Biochemist: The target is a phage head-tail adaptor from Sphingomonas: MSRPGELSGRLRERIAILRRDEARDALGGADGGWHPMGDAWAAIEPAGTGAPVAGEAIRARPRWRMTVRAGAGLMPGDRIRWRGAVLRVRQATADPRLPDRILAEAEEEP

The starting antibody Fv, numbered sequentially along its heavy (H:) and light (L:) chains, is: VH: EVKLQESGGGLVQPGGSLKLSCATSGFTFSKYEMYWVRQTPEKRLEWVAYINPSGTLTYYPDTVKGRFTISRDNAKNTLYLQMSRLKSEDTAMYYCARFVIRMLALYWGQGTTVTVSS VL: DIVLTQSPSSLSASLGDTITITCHASQNSSYRYSWYQQKPGNIPKLLIYKTSNLHTGVPSRFSGSGSGTGFTLTISSLQPEDIATYYCQQYNNSRLTFGGGTKLEIK

Predicted structure:
Amino acid sequence: MSRPGELSGRLRERIAILRRDEARDALGGADGGWHPMGDAWAAIEPAGTGAPVAGEAIRARPRWRMTVRAGAGLMPGDRIRWRGAVLRVRQATADPRLPDRILAEAEEEP
Amino acid sequence: EVKLQESGGGLVQPGGSLKLSCATSGFTFSKYEMYWVRQTPEKRLEWVAYINPSGTLTYYPDTVKGRFTISRDNAKNTLYLQMSRLKSEDTAMYYCARFVIRMLALYWGQGTTVTVSS
Amino acid sequence: DIVLTQSPSSLSASLGDTITITCHASQNSSYRYSWYQQKPGNIPKLLIYKTSNLHTGVPSRFSGSGSGTGFTLTISSLQPEDIATYYCQQYNNSRLTFGGGTKLEIK
């Protein structure tokens, strides 16, 4: 486990962060309403495929645990492009003991 | 129709505290990322706080980190800035600002003046 | 942090002139830029977003452009109401950086 001061050495993956524009549906484009918020370096680890929750289909999608610097501003609902995959951020939290980073979980989009 | 109205500014001594409010109307407040941005007497602009729509993620520049706290009450459509351990360098006009994703830009409030002097 | 260097810091021009204000990013200039106008005694108002898009209601004599590390605001056919301070802004992942401002005066 890396120490708090070792975050820089773990941020080796490049991601693009996209966020939905509120006016997107009024203009009719499926992916035209996603706006690039910026690129960031991330630490990315497998988080398994997740067990289905009650009411979900039995399709497991790859899940990923991500760490970015706090200034990346990653939020739930964001889309991530990474190595040709598109992920959706399901959770993003700030650990008060490690305020320099955001911890996120993301799931591959269908 | 979009309104952002700040209040709570005033004169305060160094080391003091002050809480700013921003009443909003004309848009669905709970859907928007919000900022506080200040304008110094030298007319320079700098952001001082960020908050996401749900209020669960906040972010500050190093100049105010640990001293300023942004918060929001989505039921009251109100944004707040709690300022503590104020310094003379914090003297500025403070703006509440709505971030607009499709523009990557701000809509500005009316501003409230904070003066920190002995 | 990215530093935005805005020039000139002040400018005096005649009615009808065309002027250019520049904003230079210190590094990583791939991010989106905006321009704001602040008339004396007023709040900042958006002019240009995403480098070159004219905001609704802004006269067409205003335009924005840029590539690489350099971004410009051009005002043609200067009018008396253009007396203001102009600011560029860069957005990057929740971080906002502002230029130092350009005070425009008209002779």
């Amino acid at each position: 486990m890396s120490r708090p001061g070792e975050l820089s050495g773990r941020l080796r993956e490049r991601i693009a962060i996209l966020r939905r524009d509120e006016a997107r549906d009024a203009l009719g484009g499926a992916d035209g309403g996603w706006h690039p918020m910026g690129d960031a370096w991330a630490a990315i680890e497998p988080a398994g495929t997740g067990a289905p929750v009650a009411g979900e289909a039995i399709r497991a999608r790859p899940r990923w645990r991500m760490t970015v610097r706090a200034g990346a501003g990653l939020m739930p609902g964001d889309r991530i492009r990474w190595r040709g995959a598109v992920l959706r951020v399901r959770q993003a939290t700030a650990d008060p003991r490690l305020p320099d980073r955001i911890l996120a979980e993301a799931e591959e989009e269908p | 129709e979009v309104k952002l109205q700040e209040s709570g500014g005033g004169l305060v001594q160094p080391g003091g505290s002050l809480k700013l409010s921003c009443a909003t109307s004309g848009f669905t407040f709970s859907k928007y990322e919000m900022y506080w941005v200040r304008q110094t007497p030298e007319k320079r602009l700098e952001w001082v706080a960020y908050i996401n729509p749900s209020g669960t993620l906040t972010y500050y520049p190093d100049t105010v980190k640990g001293r300023f706290t942004i918060s929001r009450d989505n039921a009251k459509n109100t944004l707040y800035l709690q300022m503590s351990r104020l310094k003379s360098e914090d003297t500025a006009m403070y703006y509440c600002a709505r971030f607009v994703i499709r523009m990557l830009a701000l809509y500005w409030g009316q501003g409230t003046t904070v003066t920190v002097s002995s | 942090d990215i530093v935005l260097t805005q020039s000139p810091s002040s400018l005096s021009a005649s009615l009808g002139d065309t002027i250019t204000i520049t904003c230079h990013a210190s590094q990583n200039s791939s991010y989106r830029y905006s321009w704001y106008q602040q008339k004396p005694g007023n709040i900042p108002k958006l002019l240009i977003y995403k480098t070159s898009n004219l905001h609704t209601g802004v006269p067409s004599r205003f335009s924005g452009s840029g590539s690489g590390t350099g971004f410009t605001l051009t005002i043609s056919s200067l009018q008396p109401e253009d007396i203001a301070t102009y600011y560029c802004q860069q957005y990057n992942n929740s971080r906002l950086t502002f230029g130092g401002g350009t005070k425009l005066e008209i002779k």

Structural biologist: All structures and changes in binding here are computed predictions, with no measurement to confirm them.

Biochemist: What happens in the first trial, with H:R102L and L:Y31M?

Structural biologist: The design ranks far worse than the start. Originally, H:R102 rests against target D21 and H35, and L:Y31 against target G38. The variant has no reliable pose, so I can only suspect that losing a positive charge beside the aspartate hurts.

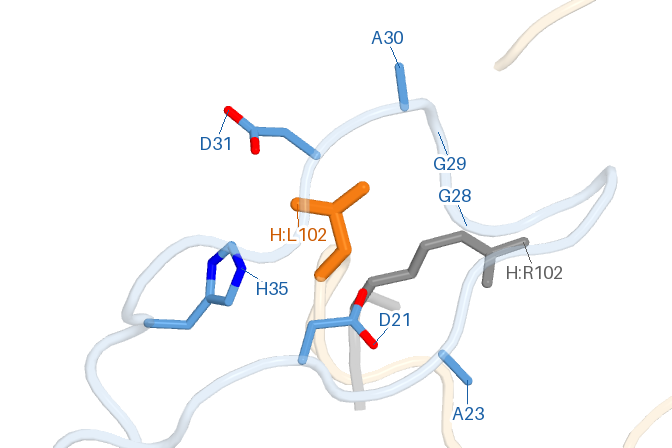
H:R102L near target D21 and H35, with the old side chain gray, the new one orange and target residues blue. These views use one predicted model apiece and draw its polar contacts as dashes; the text counts only contacts that most of the models share.

Biochemist: What about H:L104M with L:Y91W?

Structural biologist: That ranks worse than the start. Both positions still meet target M37, but L:N93 loses its backbone hydrogen bond to that residue. Perhaps the larger tryptophan disturbs their shared loop, CDR-L3.

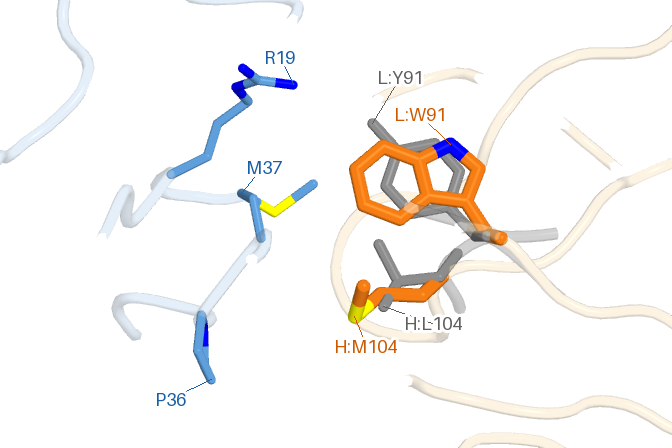
H:L104M and L:Y91W around target P36 and M37.

Biochemist: And H:R102Q with L:K50L?

Structural biologist: Far worse, so the start stays. The edits remove the arginine beside target D21 and the lysine that hydrogen-bonds to target H35. Either loss could matter, but the new pose is too uncertain to interpret.

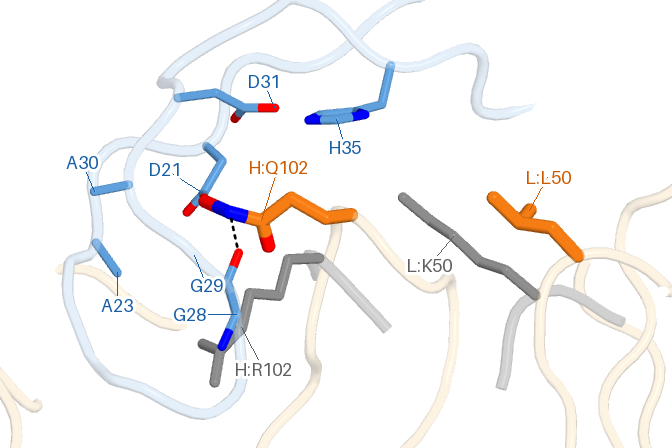
H:R102Q and L:K50L near target D21 and H35.

Biochemist: How do H:Y32R and H:L57Q fare?

Structural biologist: They rank better, giving the best design so far. H:Y32 only grazes target E22, whereas the arginine lies against target A23. In CDR-H2, H:Q57 trades leucine's packing on target M75 and A92 through A94 for a hydrogen bond to the target's L74 backbone. Either edit could be responsible.

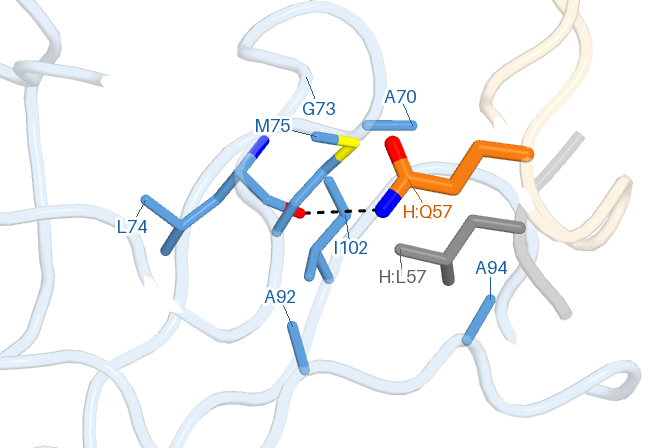
H:L57Q beside target L74, M75 and A94.

Biochemist: On that background, what do H:P53A, H:Y59W and L:R95Y do?

Structural biologist: They rank far worse and are dropped. H:W59 still covers target A70 and G71, and L:Y95 engages G71 more than the arginine does. However, H:A53 loses proline's contact with target M75. Added aromatic bulk may not compensate for that, or for proline's rigidity.

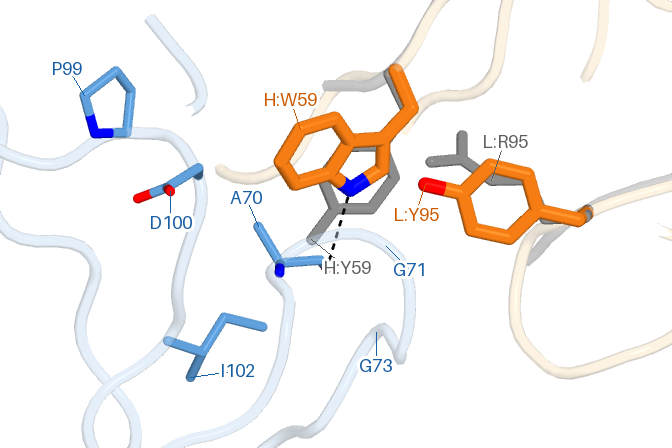
H:Y59W and L:R95Y near target A70 and G71.

Biochemist: What about H:L104V, L:N93L and L:S94V?

Structural biologist: This trial ranks better, and all three carry forward. L:L93 gives up asparagine's hydrogen bonds to the target backbone at G38 and D39, but keeps the backbone bond to target M37 and now packs against it too. H:V104 only brushes M37, and L:V94 loses serine's hydrogen bond to target G71. Leucine's nonpolar contact may help, though its effect isn't isolated.

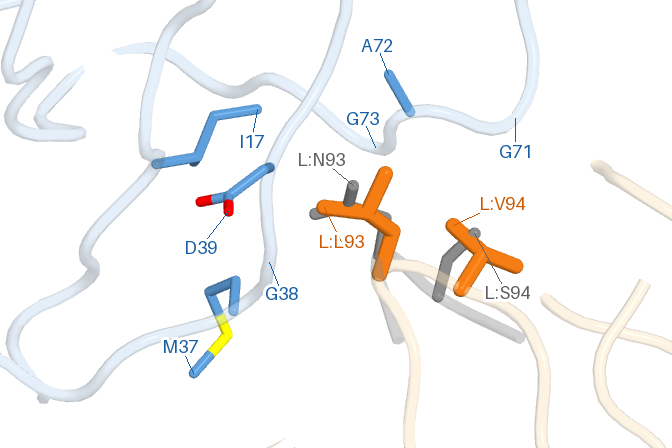
L:N93L and L:S94V beside target M37, G38 and G71.

Biochemist: And H:G26S, H:F27Y and H:R32K?

Structural biologist: They rank far worse than the best design so far. There, H:G26 skims target D25, H:F27 leans on it, and H:R32 meets target A23. With no dependable pose for the variant, contacts can't identify which CDR-H1 edit hurts.

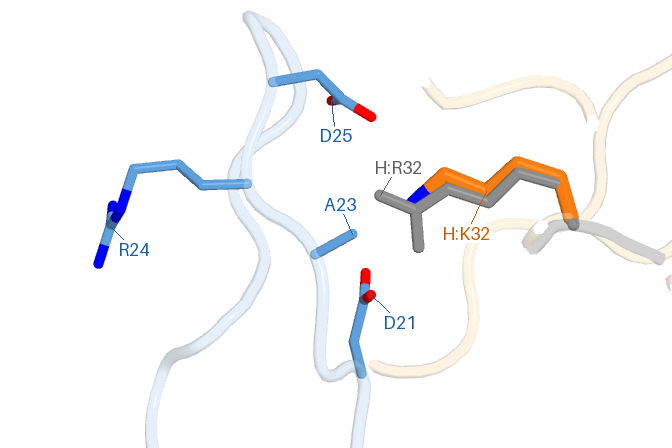
H:R32K laid onto the earlier design's pose, near target D21, A23 and D25.

Biochemist: How does H:G26L with H:R102M compare?

Structural biologist: It ranks far worse, and the pose changes. H:R102 hydrogen-bonds to the target's L27 backbone and touches H35, while the methionine lands on target R20, W34 and G77. H:L26 finds no lasting contact. Methionine's side chain cannot donate that hydrogen bond, which may contribute to the shift.

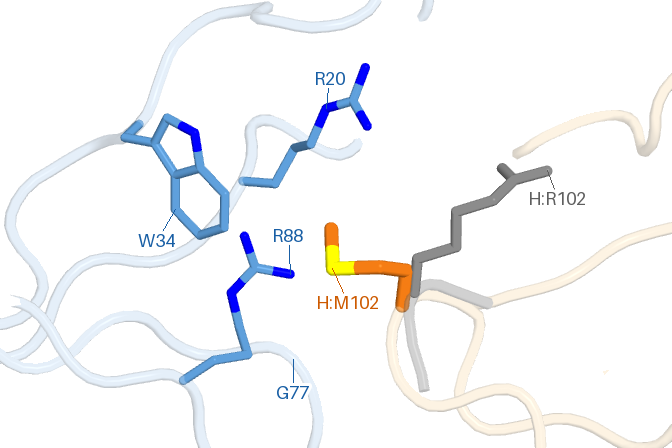
H:R102M near target R20, W34 and G77, with the old binder laid onto the new pose.

Biochemist: What comes of H:Y107I and L:Y91F?

Structural biologist: The ranking is about level, so neither is adopted here. Isoleucine takes over tyrosine's contact with target L27, suggesting that a nonpolar surface suffices. L:F91 lets go of target M37 and H:R98 of target L27, perhaps offset by gains such as a backbone hydrogen bond between L:V94 and target G71.

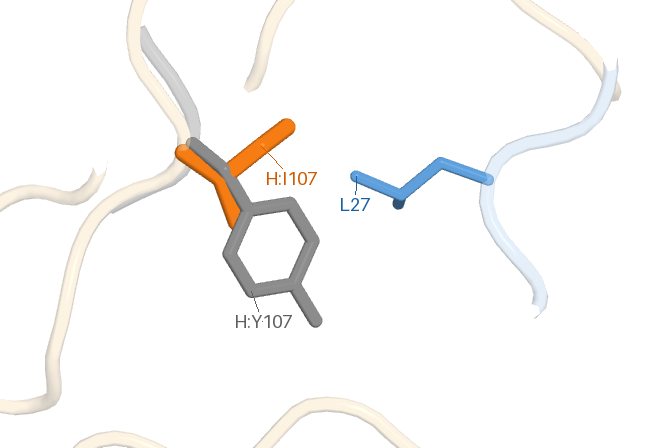
H:Y107I beside target L27.

Biochemist: And H:K31L with L:L93M?

Structural biologist: That pair ranks worse. H:L31 makes only glancing contact with target A23, where lysine has no steady partner. L:M93 keeps leucine's packing and adds target D39, but loses the backbone hydrogen bond to target M37. The second trial loses it too, suggesting that this bond matters.

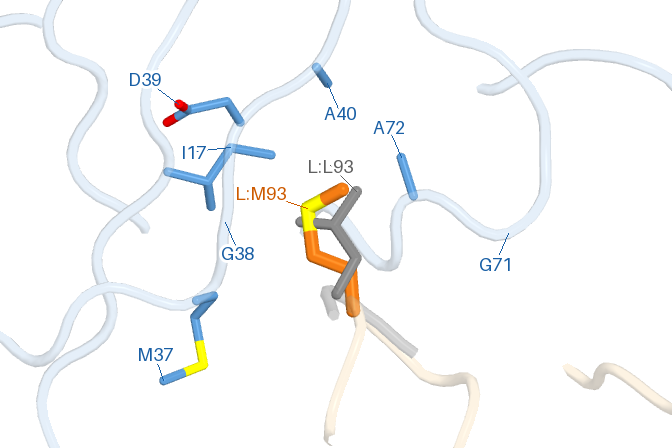
L:L93M near target M37, G38, D39 and A72.

Biochemist: What about L:R32L with L:Y91F?

Structural biologist: It ranks better and becomes the best design so far. L:R32 merely skirts target P36 through G38, whereas leucine settles against the nonpolar ring of P36. L:F91 and L:L93 lose packing on target M37, while L:V94 gains the backbone bond to target G71. Since L:Y91F also appears in a level trial, leucine is the likelier contributor, though the accompanying edits differ.

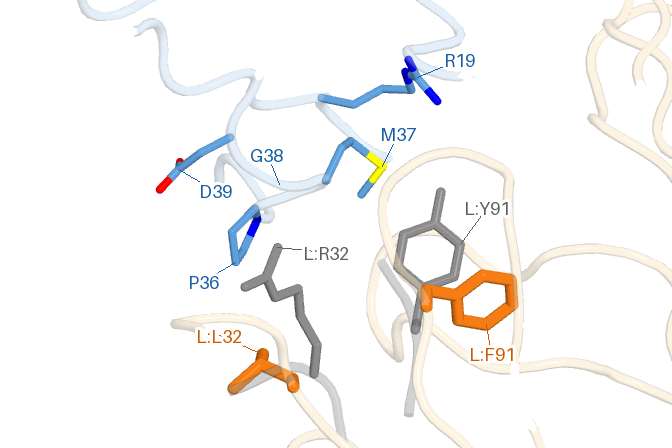
L:R32L and L:Y91F near target P36, M37 and G38.

Biochemist: How do H:N52M and H:Q57L do?

Structural biologist: They rank about the same and aren't kept. H:M52 packs against target G73 and M75, where asparagine hardly reaches M75. H:L57 exchanges glutamine's hydrogen bond to target L74 and contact with I102 for target A70 and A94. Nonpolar gains may balance the polar loss.

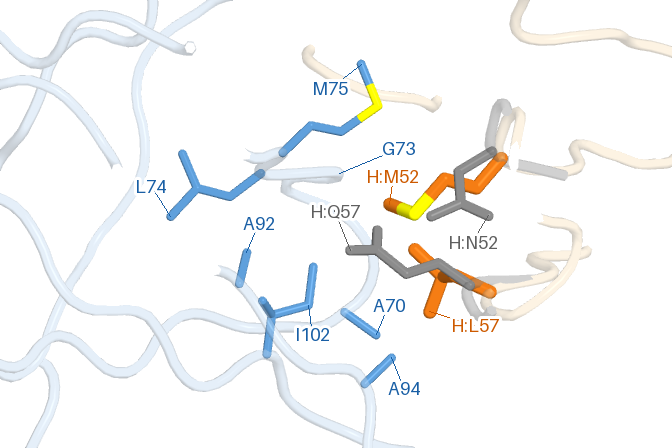
H:Q57L and H:N52M around target L74, M75 and A94.

Biochemist: And H:Y50M, H:Q57K and H:F99Y?

Structural biologist: Together they rank far worse. H:K57 loses the bond to target L74, H:M50 loses tyrosine's faint touch on target G73 and M75, and H:E33 also leaves M75. H:Y99 stays on target M37. Loosening around L74 and M75 may outweigh a new salt bridge between H:R32 and target D25.

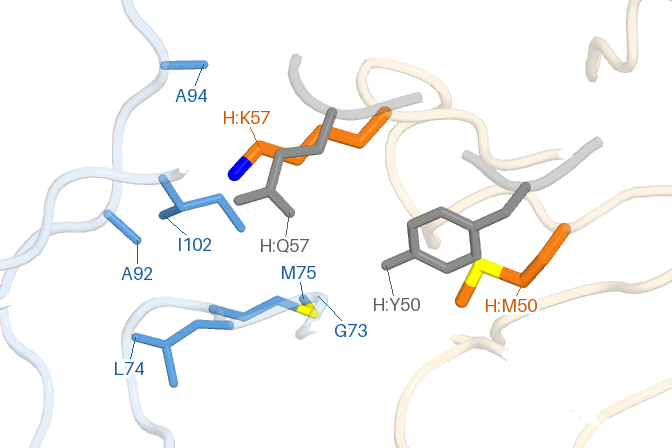
H:Q57K and H:Y50M near target G73, L74 and M75.

Biochemist: What happens with H:I101F, H:R102T and L:L93F?

Structural biologist: The result ranks far worse, with no trustworthy pose. Beforehand, H:I101 and H:R102 both engage target D21 and H35, and L:L93 sits against target G38, D39 and A72. The rings may be too bulky, or threonine too short to replace arginine.

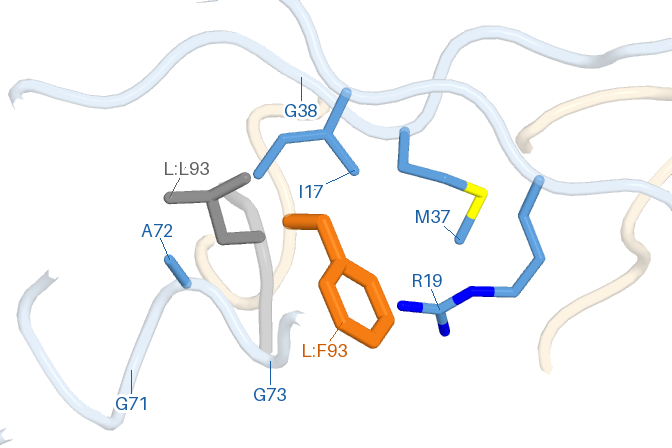
L:L93F near target M37, G38 and A72.

Biochemist: What about H:F27M and H:T56R?

Structural biologist: The ranking is essentially unchanged, so both are left behind. Methionine preserves phenylalanine's contact with target D25, and H:R56, like threonine, scarcely meets target A94. H:R32 gains bonds to target A23 and D25 while H:R102 releases target D21, possibly an even trade.

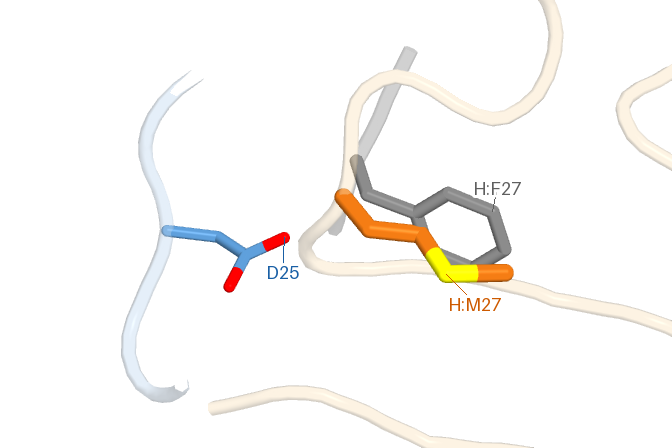
H:F27M beside target D25.

Biochemist: And H:F27P with H:Y50N?

Structural biologist: This ranks worse. Neither new residue holds a contact, so the packing of H:F27 on target D25 disappears. H:E33 leaves target M75, H:Q57 leaves target I102, and L:V94 loses its bond to target G71. New CDR-H1 contacts with target A23 and D25 apparently don't compensate.

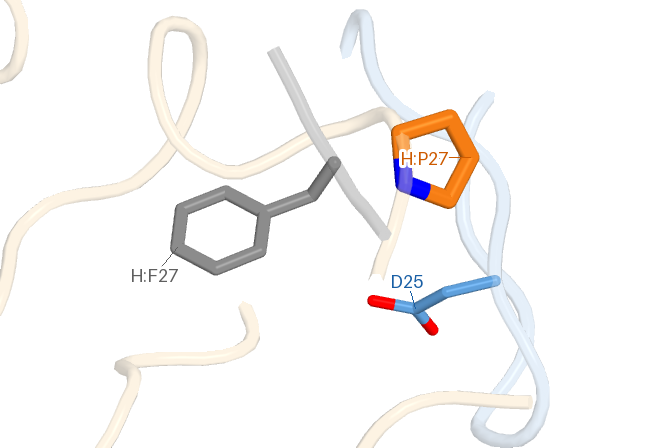
H:F27P beside target D25.

Biochemist: Which design is best overall?

Structural biologist: The one from the eleventh trial, carrying H:Y32R, H:L57Q, H:L104V, L:R32L, L:Y91F, L:N93L and L:S94V. It ranks far better than the start and has a confidently predicted interface: VH: EVKLQESGGGLVQPGGSLKLSCATSGFTFSKREMYWVRQTPEKRLEWVAYINPSGTQTYYPDTVKGRFTISRDNAKNTLYLQMSRLKSEDTAMYYCARFVIRMVALYWGQGTTVTVSS VL: DIVLTQSPSSLSASLGDTITITCHASQNSSYLYSWYQQKPGNIPKLLIYKTSNLHTGVPSRFSGSGSGTGFTLTISSLQPEDIATYYCQQFNLVRLTFGGGTKLEIK

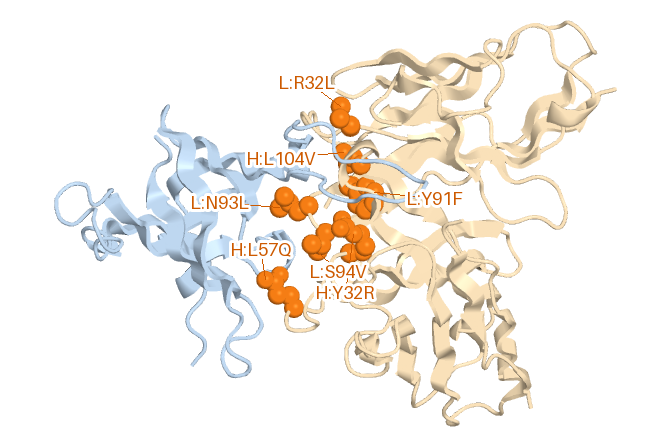
The whole final complex, with the target pale blue, the binder pale orange and side chains that differ from the start as orange spheres.

Biochemist: So what does this target want from a binder?

Structural biologist: The predictions favor complementary charges: H:E33 opposite target R19, H:R32 opposite target D21, and H:R98 opposite target D25. Around target H35, they favor keeping H:I101, H:R102 and L:K50. Nonpolar packing comes from H:F99 on target M37, L:L32 on target P36, H:P53 on target M75, and tyrosine or isoleucine at H:107 on target L27. Exposed target backbone takes hydrogen bonds, at L74 from H:Q57, and at M37 and G71 from the backbones of L:L93 and L:V94.

The predictions discourage edits that break the backbone bond to target M37 or strip several contacts around target L74 and M75. Above all, they favor leaving H:R102 alone: every trial replacing it ranks far worse, although each also changes something else.